# Fitting a nanobody around a tryptophan on RlmB

A tryptophan surrounded by charged side chains and exposed backbone poses a mixed chemical problem. A binder has to cover the greasy ring while offering partners to nearby polar groups that would otherwise bond with water. Here the site belongs to the 23S rRNA (guanosine(2251)-2'-O)-methyltransferase RlmB from a Eubacteriaceae bacterium, and the binder is a nanobody.

Target sequence: MEFLHIEGKRAVEEAIKAGAKINYIMLADGLHLGNIVALAKEHRIRTKMVSRTKMDYTSKTKKHQGVIAVLSAFDYSDIDDMLDKAKTNNEKPFLIIADQITDPHNLGAIIRSAECFGAHGLILPKNRSAEVNETVYRSSSGAASRVKIARVTNLTNEISRLKQKGFWIIGADMEGSSLEETDFDLPLALVLGAEGSGISRLVKEKCDFITGIPLKGHVTSLNVSVAAGILFYKISQSRR

Starting nanobody: EVQLVESGGGLVQAGGSLRLSCVASGITLGDGQQAWYRQPPGNERDWVATIIKSNTRYADSVKGRFTVSRDNAKNTLYLQMNSLEPEDTATYYCWDYDHDIWGQGTLVTVSS

Computed backbone of the complex, before any changes:
């Protein structure tokens, strides 16, 4: 069993406030960490004081700032939790499907943008995807504690279930229609694919529409996390 | 009273056509989301087609043969069914997503 570490003062503070299931928090001797100690006590989270040397040895990021939260595993959500969030907020659902996003830095950035633009959740396949690990958590600036994230065995089956629930599936691909011409004001799942290969064939066949970002330059594609940010902004604008 | 009432079902030979209607009362279909479902004899209810605003989509089994449309002046949803096959035999239901309301169904029988 692999343990998840959340490292750094701000990331750990955000994780505590968001209700992450933390087993315990390691604190370095000789540092003033009163805010974290107070938050941990308020949320009934164990703390352990450790030497700086042990903390440096234990650290996976080497940027711990004297604070490491230890979790057994990331607490993945059910898709129904995402639908409930949309209903509670009186909003049309907005979900993201990450097809073959294997770079944890890209996944973390996508999660961060999803939180910023009010997505109700993110769906990952169990295989051929980055897991929500320490790198993803750090790259999301702790947003992984606030965004509902589900793992599913088969994306095409889940897409079929979403369609039965009234969702419309829009795939992001550079060969798609301009995002300016795409109607995003629907119960929506946006599919993001791998850089280079894009959305997998079987998943792309299940998309109702394909949308793209018009580019003027000679470079023919954007980094997937940058493309996601642009699309999420456009989606949030169309739903106000 | 809010209801959806389907009509236009019947017996038709393979290769034939039918147009189903679903008249709404007590609600306005408008730019909302509506769908057609069907339940073959002895089987579960299957999705057929969906419309929201001007967007439409279809189950693979009916793509190219069926067309969903809406006439807002008549507050009516339609399903145009062409090139009918015996496998299309089912009770057809309309559904309004926003109000979670189903019609009573209309039976379509396609003979070989």
């Amino acid at each position: 069993m692999e343990f998840l570490h959340i490292e750094g003062k701000r990331a750990v503070e955000e994780a505590i406030k968001a209700g992450a299931k933390i087993n315990y928090i390691m604190l370095a001797d000789g540092l003033h960490l009163g805010n974290i100690v107070a938050l941990a006590k308020e949320h009934r989270i164990r703390t352990k004081m450790v030497s700086r040397t042990k903390m440096d040895y234990t650290s996976k990021t080497k940027k711990h700032q004297g604070v490491i939260a230890v979790l057994s595993a990331f607490d993945y959500s059910d898709i129904d939790d995402m639908l409930d969030k949309a209903k509670t907020n009186n909003e049309k659902p907005f979900l993201i499907i990450a097809d073959q996003i294997t770079d944890p830095h890209n996944l973390g950035a996508i999660i961060r943008s999803a939180e910023c633009f009010g997505a109700h959740g993110l769906i990952l396949p169990k295989n051929r995807s980055a897991e929500v690990n320490e790198t993803v958590y750090r790259s999301s600036s702790g947003a992984a504690s606030r965004v509902k994230i589900a793992r599913v065995t088969n994306l095409t089956n889940e897409i079929s279930r979403l369609k039965q629930k009234g969702f419309w599936i829009i795939g992001a691909d550079m060969e798609g229609s301009s995002l300016e011409e795409t109607d995003f004001d629907l119960p929506l799942a946006l599919v993001l694919g791998a850089e280079g290969s894009g959305i997998s064939r079987l998943v792309k066949e299940k998309c109702d529409f394909i949308t793209g970002i018009p580019l003027k330059g000679h470079v023919t594609s954007l980094n997937v996390s940058v493309a996601a940010g642009i699309l999420f902004y456009k989606i949030s604008q169309s739903r106000r | 009273e809010v209801q959806l009432v389907e009509s236009g079902g019947g017996l038709v030979q393979a290769g034939g056509s039918l147009r189903l209607s679903c008249v709404a009362s007590g609600i306005t279909l408008g730019d909302g989301q509506q769908a057609w479902y069907r339940q073959p004899p002895g089987n579960e209810r299957d999705w057929v087609a969906t419309i929201i605003k001007s967007n439409t989509r279809y189950a693979d089994s009916v793509k190219g043969r069926f067309t969903v449309s809406r006439d807002n002046a008549k507050n009516t949803l339609y399903l145009q069914m062409n090139s009918l096959e015996p496998e299309d035999t089912a009770t057809y239901y309309c559904w309004d997503y926003d109000h979670d309301i189903w019609g009573q169904g209309t039976l379509v029988t396609v003979s070989s």

All structures and outcomes here are computed predictions that no experiment has verified. Numbering runs sequentially along each chain and follows no antibody scheme.

At the start, binder T50, I52, N55 and R57, all in CDR2, gather around target W168. Binder K53 forms salt bridges with target D183 and D185. From CDR1, Q33 hydrogen-bonds to target W168 and the G166 backbone, while Y97 in CDR3 rests on target K165, G166 and P187. Each round alters the best design so far, called the parent sequence.

## Round 1: I51F and R57G

Judged against the parent sequence, I51F with R57G is predicted to confer greatly diminished binding. Binder R57 hydrogen-bonds to the target backbone at K163 and F167, lies against W168 and forms a salt bridge with D208. Glycine has no side chain to do this work, and the variant finds no reliable pose. Binder I51 makes no lasting target contact, but its change may also contribute.

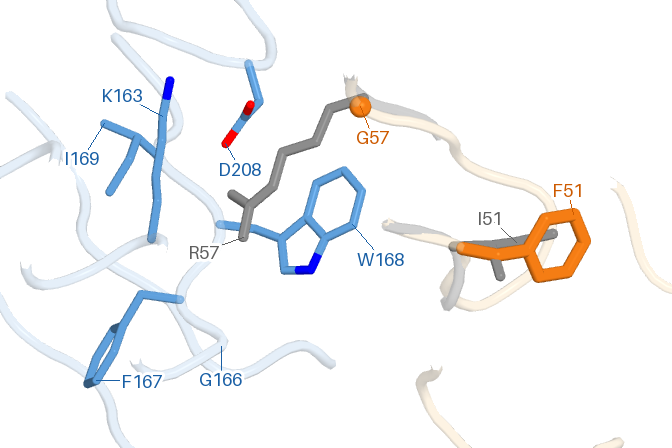
R57G and I51F laid onto the parent's pose near target K163, W168 and D208, with old side chains gray, new ones orange and target residues blue. Dashes in these pictures mark polar contacts in a single prediction; only those that persist from model to model count as bonds in the text.

## Round 2: Q33L and I52F

With Q33L and I52F, the binder is expected to bind much less tightly. Leucine cannot make the hydrogen bonds that Q33 offers target G166 and W168, and phenylalanine may crowd the spot where I52 meets target W168 and L186. No dependable complex emerges to confirm either explanation.

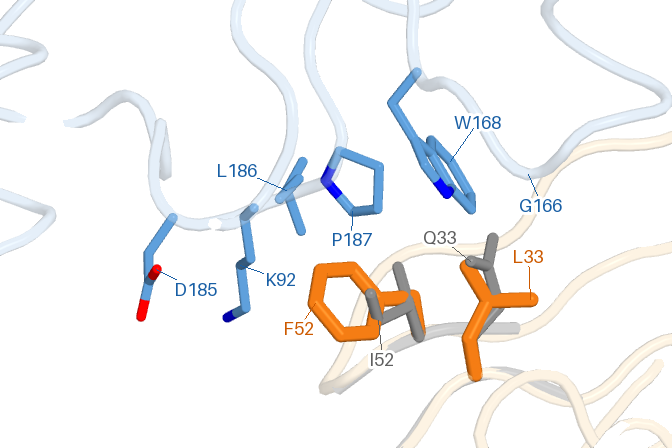
Q33L and I52F overlaid on the parent's pose, beside target G166, W168 and L186.

## Round 3: T50F and R57D

The T50F, R57D variant may well bind far less tightly than the parent sequence, according to the prediction. Its placement is uncertain, but aspartate would face target D208 with a like charge where arginine makes a salt bridge. Phenylalanine may also be too large to replace the small T50 against target W168.

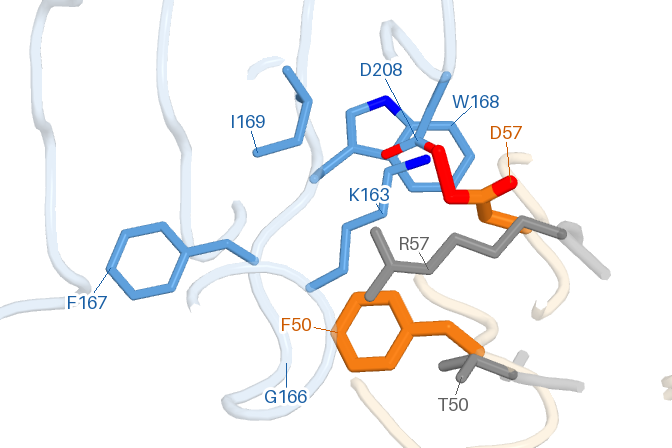
R57D and T50F with target K163, W168 and D208.

## Round 4: I51Y and Y97D

For the I51Y, Y97D variant, the modelled interface binds far worse, with no convincing pose. Binder Y97 covers target K165, G166 and P187, and a short, charged aspartate is probably a poor substitute for its ring. I51Y removes no steady contact, though its effect cannot be separated.

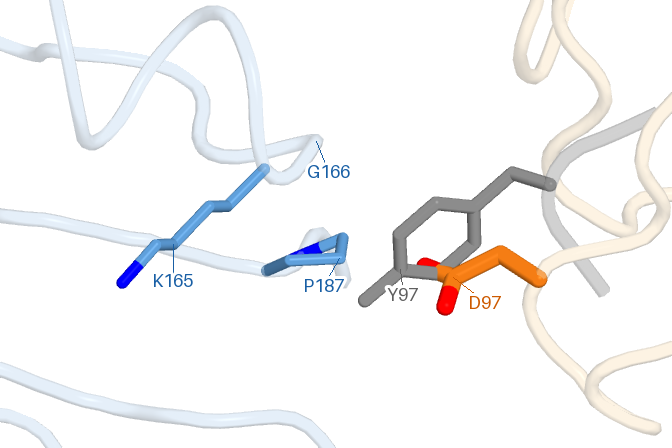
Y97D beside target K165, G166 and P187.

## Round 5: I51Y, I52V and T56I

Versus the parent sequence, the I51Y, I52V, T56I variant is predicted to bind worse. Valine still meets target W168 and L186, binder position 56 still only grazes W168, and position 51 remains without a steady partner. Binder Y37 even gains a hydrogen bond to the target Q164 backbone, so the contacts do not explain the decline.

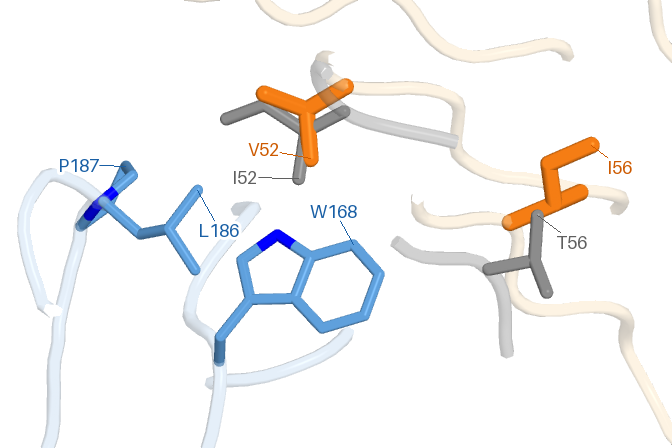
I52V and T56I near target W168, L186 and P187.

## Round 6: T50S, T56R and R57E

Together, T50S, T56R and R57E confer sharply diminished predicted binding, and the binder cannot be placed with confidence. As in round 3, an acid at binder position 57 may repel target D208. Serine also removes a methyl group beside target W168, while T56R alters a residue at the fringe of the interface.

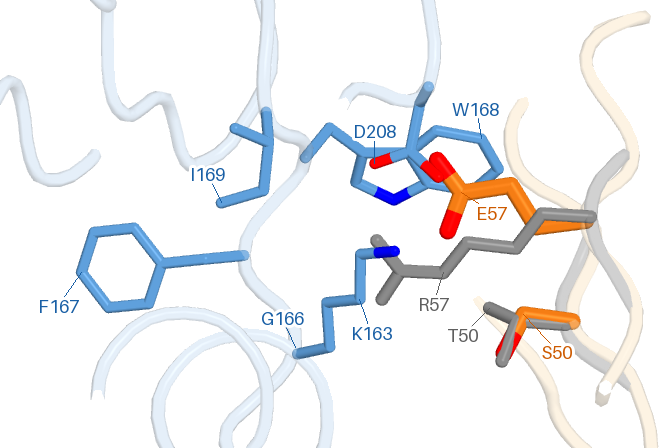
R57E and T50S laid onto the parent's pose, with target K163, W168 and D208.

## Round 7: I52G and R57S

With I52G and R57S, the binder is expected to bind less tightly. Glycine loses target L186 and scarcely reaches W168. Serine hydrogen-bonds to target D208 but gives up arginine's backbone bonds and packing. The pose shifts, and binder K53 loses its salt bridge to target D183. New contacts from binder Q33, Y37 and W47 apparently fail to compensate.

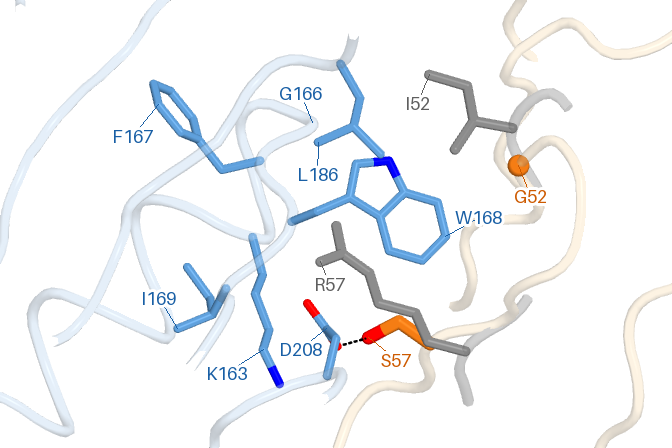
R57S and I52G with target W168, L186 and D208.

## Round 8: I52L and H99R

The I52L, H99R variant may well bind more tightly than the parent sequence, as modelled. Leucine touches target W168 and L186 just as isoleucine does, and binder position 99 has no steady contact before or after. In the framework, Y37 gains a hydrogen bond to the target Q164 backbone and W47 settles against that residue, while binder T50 leaves target W168.

Leucine's different branching may seat the binder better, but neither change is tested alone. Both carry forward into the new parent sequence.

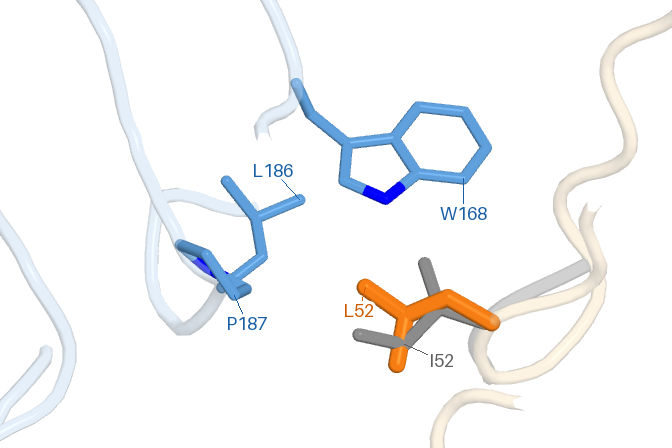
I52L beside target W168, L186 and P187.

## Round 9: T56I and Y97L

For the T56I, Y97L variant, computed binding is about the same. Leucine keeps contact with target G166 but not P187, and I56 remains marginal. The framework contacts with target Q164 disappear, while binder N55 gains a hydrogen bond to target D183. An aromatic ring at binder position 97 thus seems dispensable. Neither change is kept.

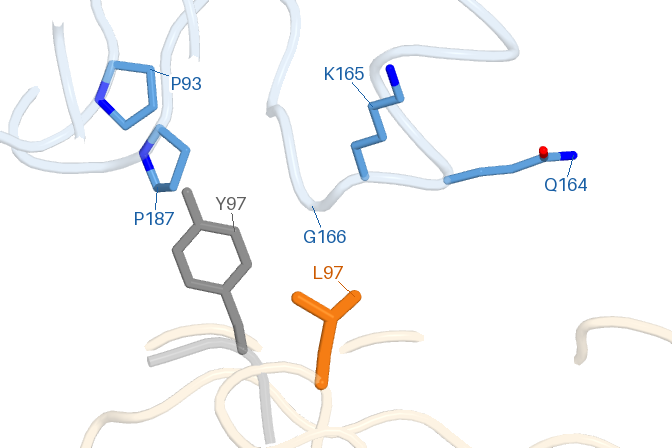
Y97L with target K165, G166 and P187.

## Round 10: L52H, K53A and Y97D

Versus the parent sequence, the L52H, K53A, Y97D variant is predicted to bind far worse. Histidine retains the packing on target W168 and L186, although it is more polar. Alanine forfeits the salt bridge to target D183 and the hydrogen bond to the D185 backbone. Aspartate loses target P187 and only brushes K165 and G166. These losses probably add up.

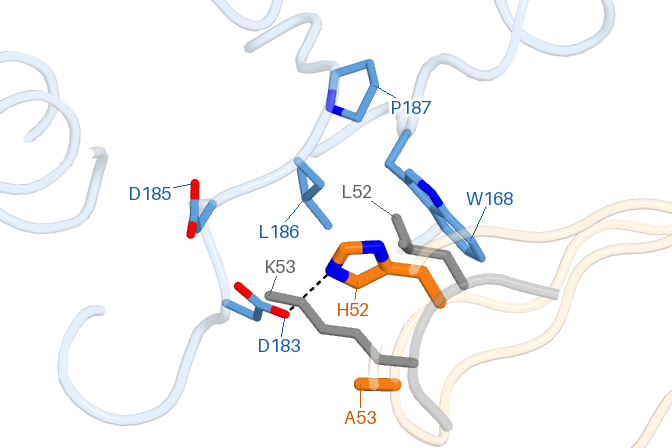
L52H and K53A near target W168, D183, D185 and L186.

## Round 11: S54K and N55Y

Judged against the parent sequence, S54K with N55Y confers improved predicted binding. Tyrosine preserves asparagine's contacts with target W168 and F209, and also reaches D183 to pack and hydrogen-bond there. A ring tipped with a hydroxyl suits an aromatic patch bordered by an acid.

Binder position 54 has no lasting contact in either form, so N55Y is the likelier cause, though it is not isolated. Both changes join the parent sequence.

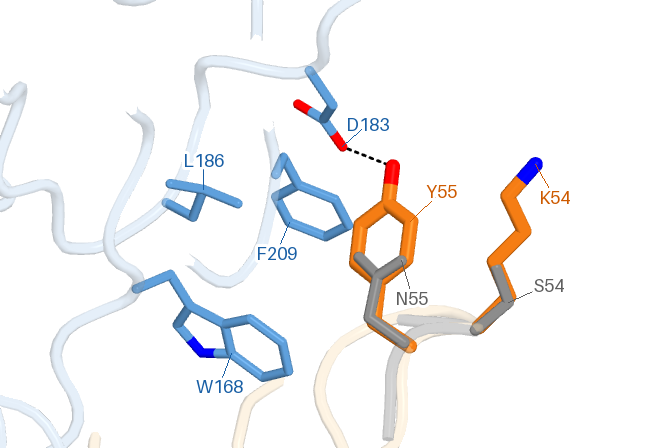
N55Y and S54K with target W168, D183 and F209.

## Round 12: L52V and R57K

With L52V and R57K, the binder is expected to bind about as tightly. Valine maintains contact with target W168 and L186. Lysine keeps the salt bridge to target D208 and the bond to the F167 backbone. It loses contact with target K163 but also escapes that residue's like charge. Binder D46 and W47 add hydrogen bonds to target Q164, so gains and losses may cancel. The parent sequence stands.

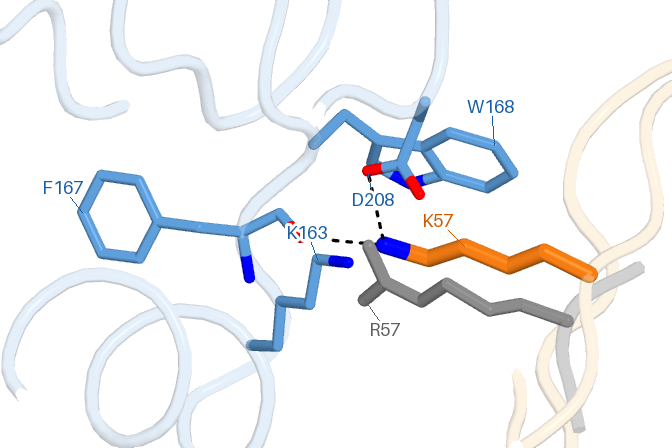
R57K beside target K163, F167, W168 and D208.

## Round 13: Q34Y, T56S and R57N

In the prediction, the Q34Y, T56S, R57N variant may well bind more tightly than the parent sequence. Asparagine gives up arginine's salt bridge and backbone bonds, yet still lies against target W168 and hydrogen-bonds to D208. It also removes a positive charge near target K163. Binder W47 now meets K163, binder T50 returns to W168, and binder D60 forms a salt bridge with target K206.

A compact, neutral amide may suit a spot between opposite charges. Binder Y34 has no steady contact and S56 hardly any, but indirect contributions remain possible. All three changes carry forward.

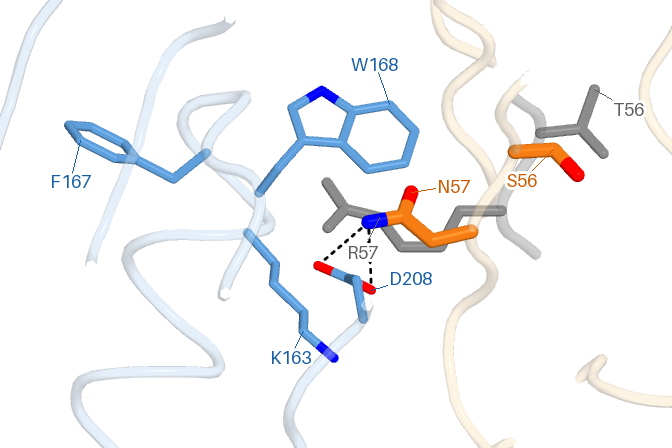
R57N and T56S with target K163, W168 and D208.

## Round 14: T50L, L52F and Y55I

For the T50L, L52F, Y55I variant, the modelled interface binds much worse. Leucine adds contact with target G166, and phenylalanine spreads onto target D183 and D185. However, isoleucine loses tyrosine's hold on D183, and binder K53 loses its bond to the D185 backbone. Extra greasy contact beside these acids seems a poor trade for hydrogen bonds.

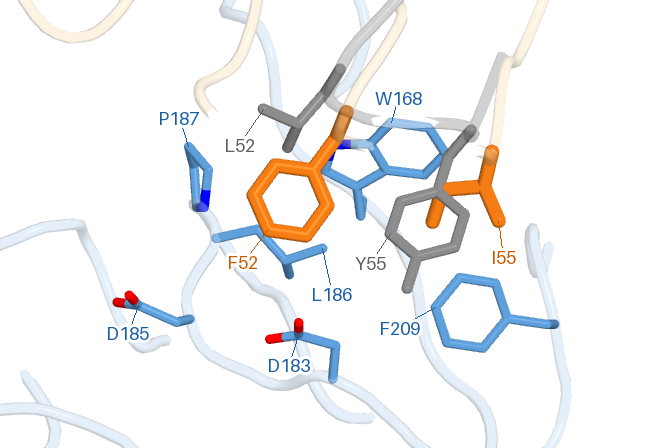
L52F and Y55I near target W168, D183, D185 and F209.

## Round 15: Y55L and Y97P

Versus the parent sequence, Y55L with Y97P is computed to bind far worse. Leucine still touches target W168 and F209 but no longer reaches D183. Proline abandons target G166 and P187 and may also distort CDR3. Either change could account for much of the decline.

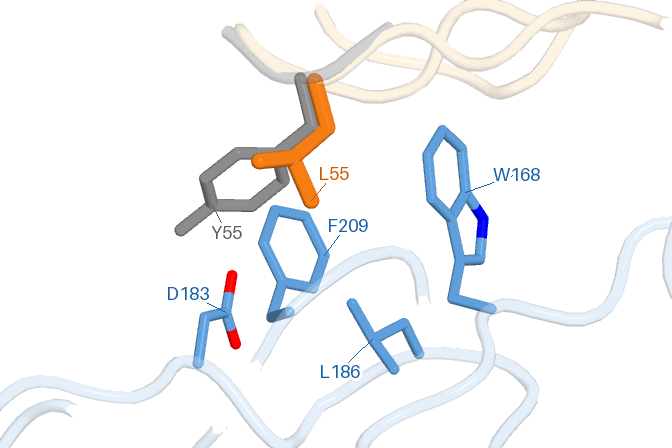
Y55L with target W168, D183 and F209.

## Round 16: Q33G, Y55G and S56G

Together, Q33G, Y55G and S56G are predicted to confer greatly diminished binding, leaving no trustworthy pose. They remove the glutamine that bonds to target G166 and W168 and the tyrosine that spans target W168, D183 and F209. Binder S56 offers little contact, but adjacent glycines may loosen CDR2.

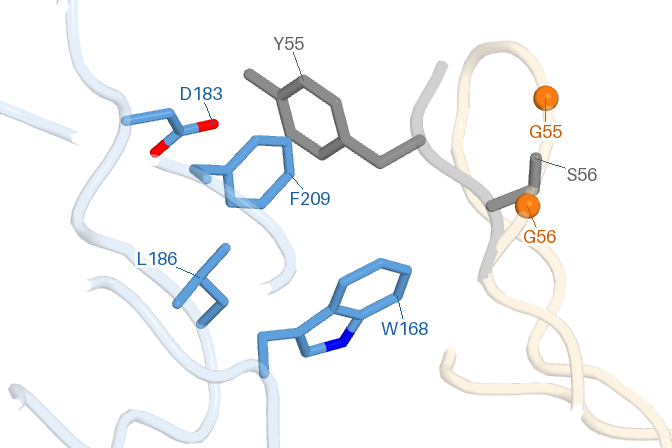
Y55G and S56G overlaid on the parent's pose, beside target W168, D183 and F209.

## Round 17: T50L, L52K and S56W

With T50L, L52K and S56W, the binder is expected to bind much less tightly. Lysine still lies on target W168 and L186, but brings a charge to this nonpolar patch, close to the like-charged target K92. Leucine again reaches target G166, and the new tryptophan merely skims W168. Binder K53 and Y55 lose their hydrogen bonds to target D185 and D183, respectively, suggesting a disturbed CDR2 fit.

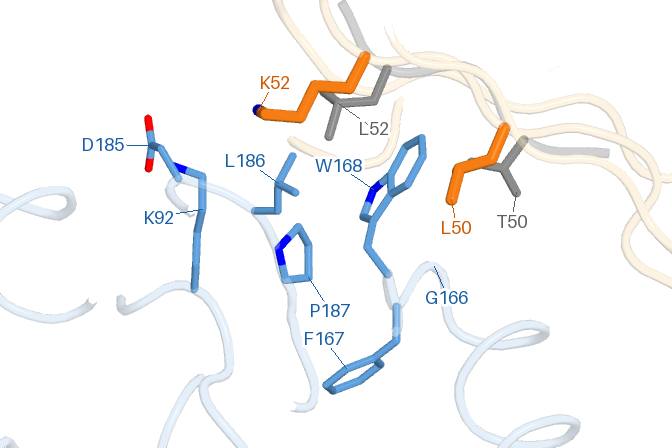
L52K and T50L with target K92, G166, W168 and L186.

## The resulting design

The best design comes from round 13 and carries Q34Y, I52L, S54K, N55Y, T56S, R57N and H99R. It is predicted to bind far better than the starting nanobody, with a confidently modelled interface.

Final sequence: EVQLVESGGGLVQAGGSLRLSCVASGITLGDGQYAWYRQPPGNERDWVATILKKYSNYADSVKGRFTVSRDNAKNTLYLQMNSLEPEDTATYYCWDYDRDIWGQGTLVTVSS

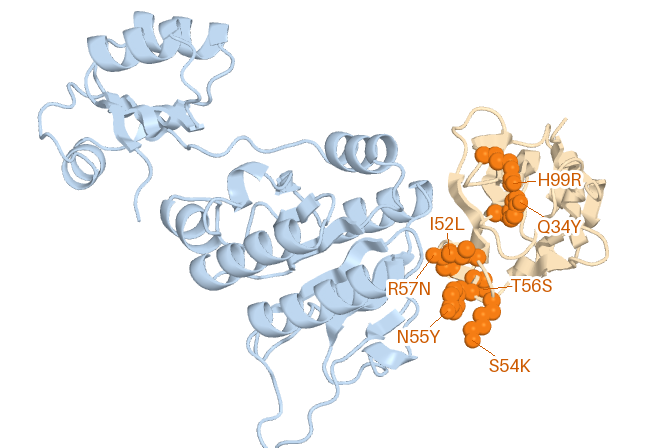
The whole final complex, with the target pale blue, the binder pale orange and side chains that differ from the start as orange spheres.

## What this target wants

Because every round combines changes, preferences at single positions are inferences. The predictions favor enclosing target W168 with a small threonine at binder position 50, a medium aliphatic residue such as leucine at 52, and a tyrosine at 55 that also reaches target D183 and F209. At binder position 57, they favor a side chain that both touches target W168 and bonds to D208. Asparagine appears in the best design, with arginine and lysine also workable.

Around this core, the predictions favor binder Q33 for hydrogen bonds to target G166 and W168, binder K53 opposite target D183 and D185, and tyrosine or leucine at binder position 97 over target G166. Framework residues Y37, W47 and D60 extend the interface to target Q164, K163 and K206.

On the binder, they disfavor acids at 57 or 97, proline at 97, extra bulk at 50, and glycine, rings or charge at 52. They also disfavor removing the hydrogen-bonding groups at 33, 53 and 55, even when nonpolar contact grows in return.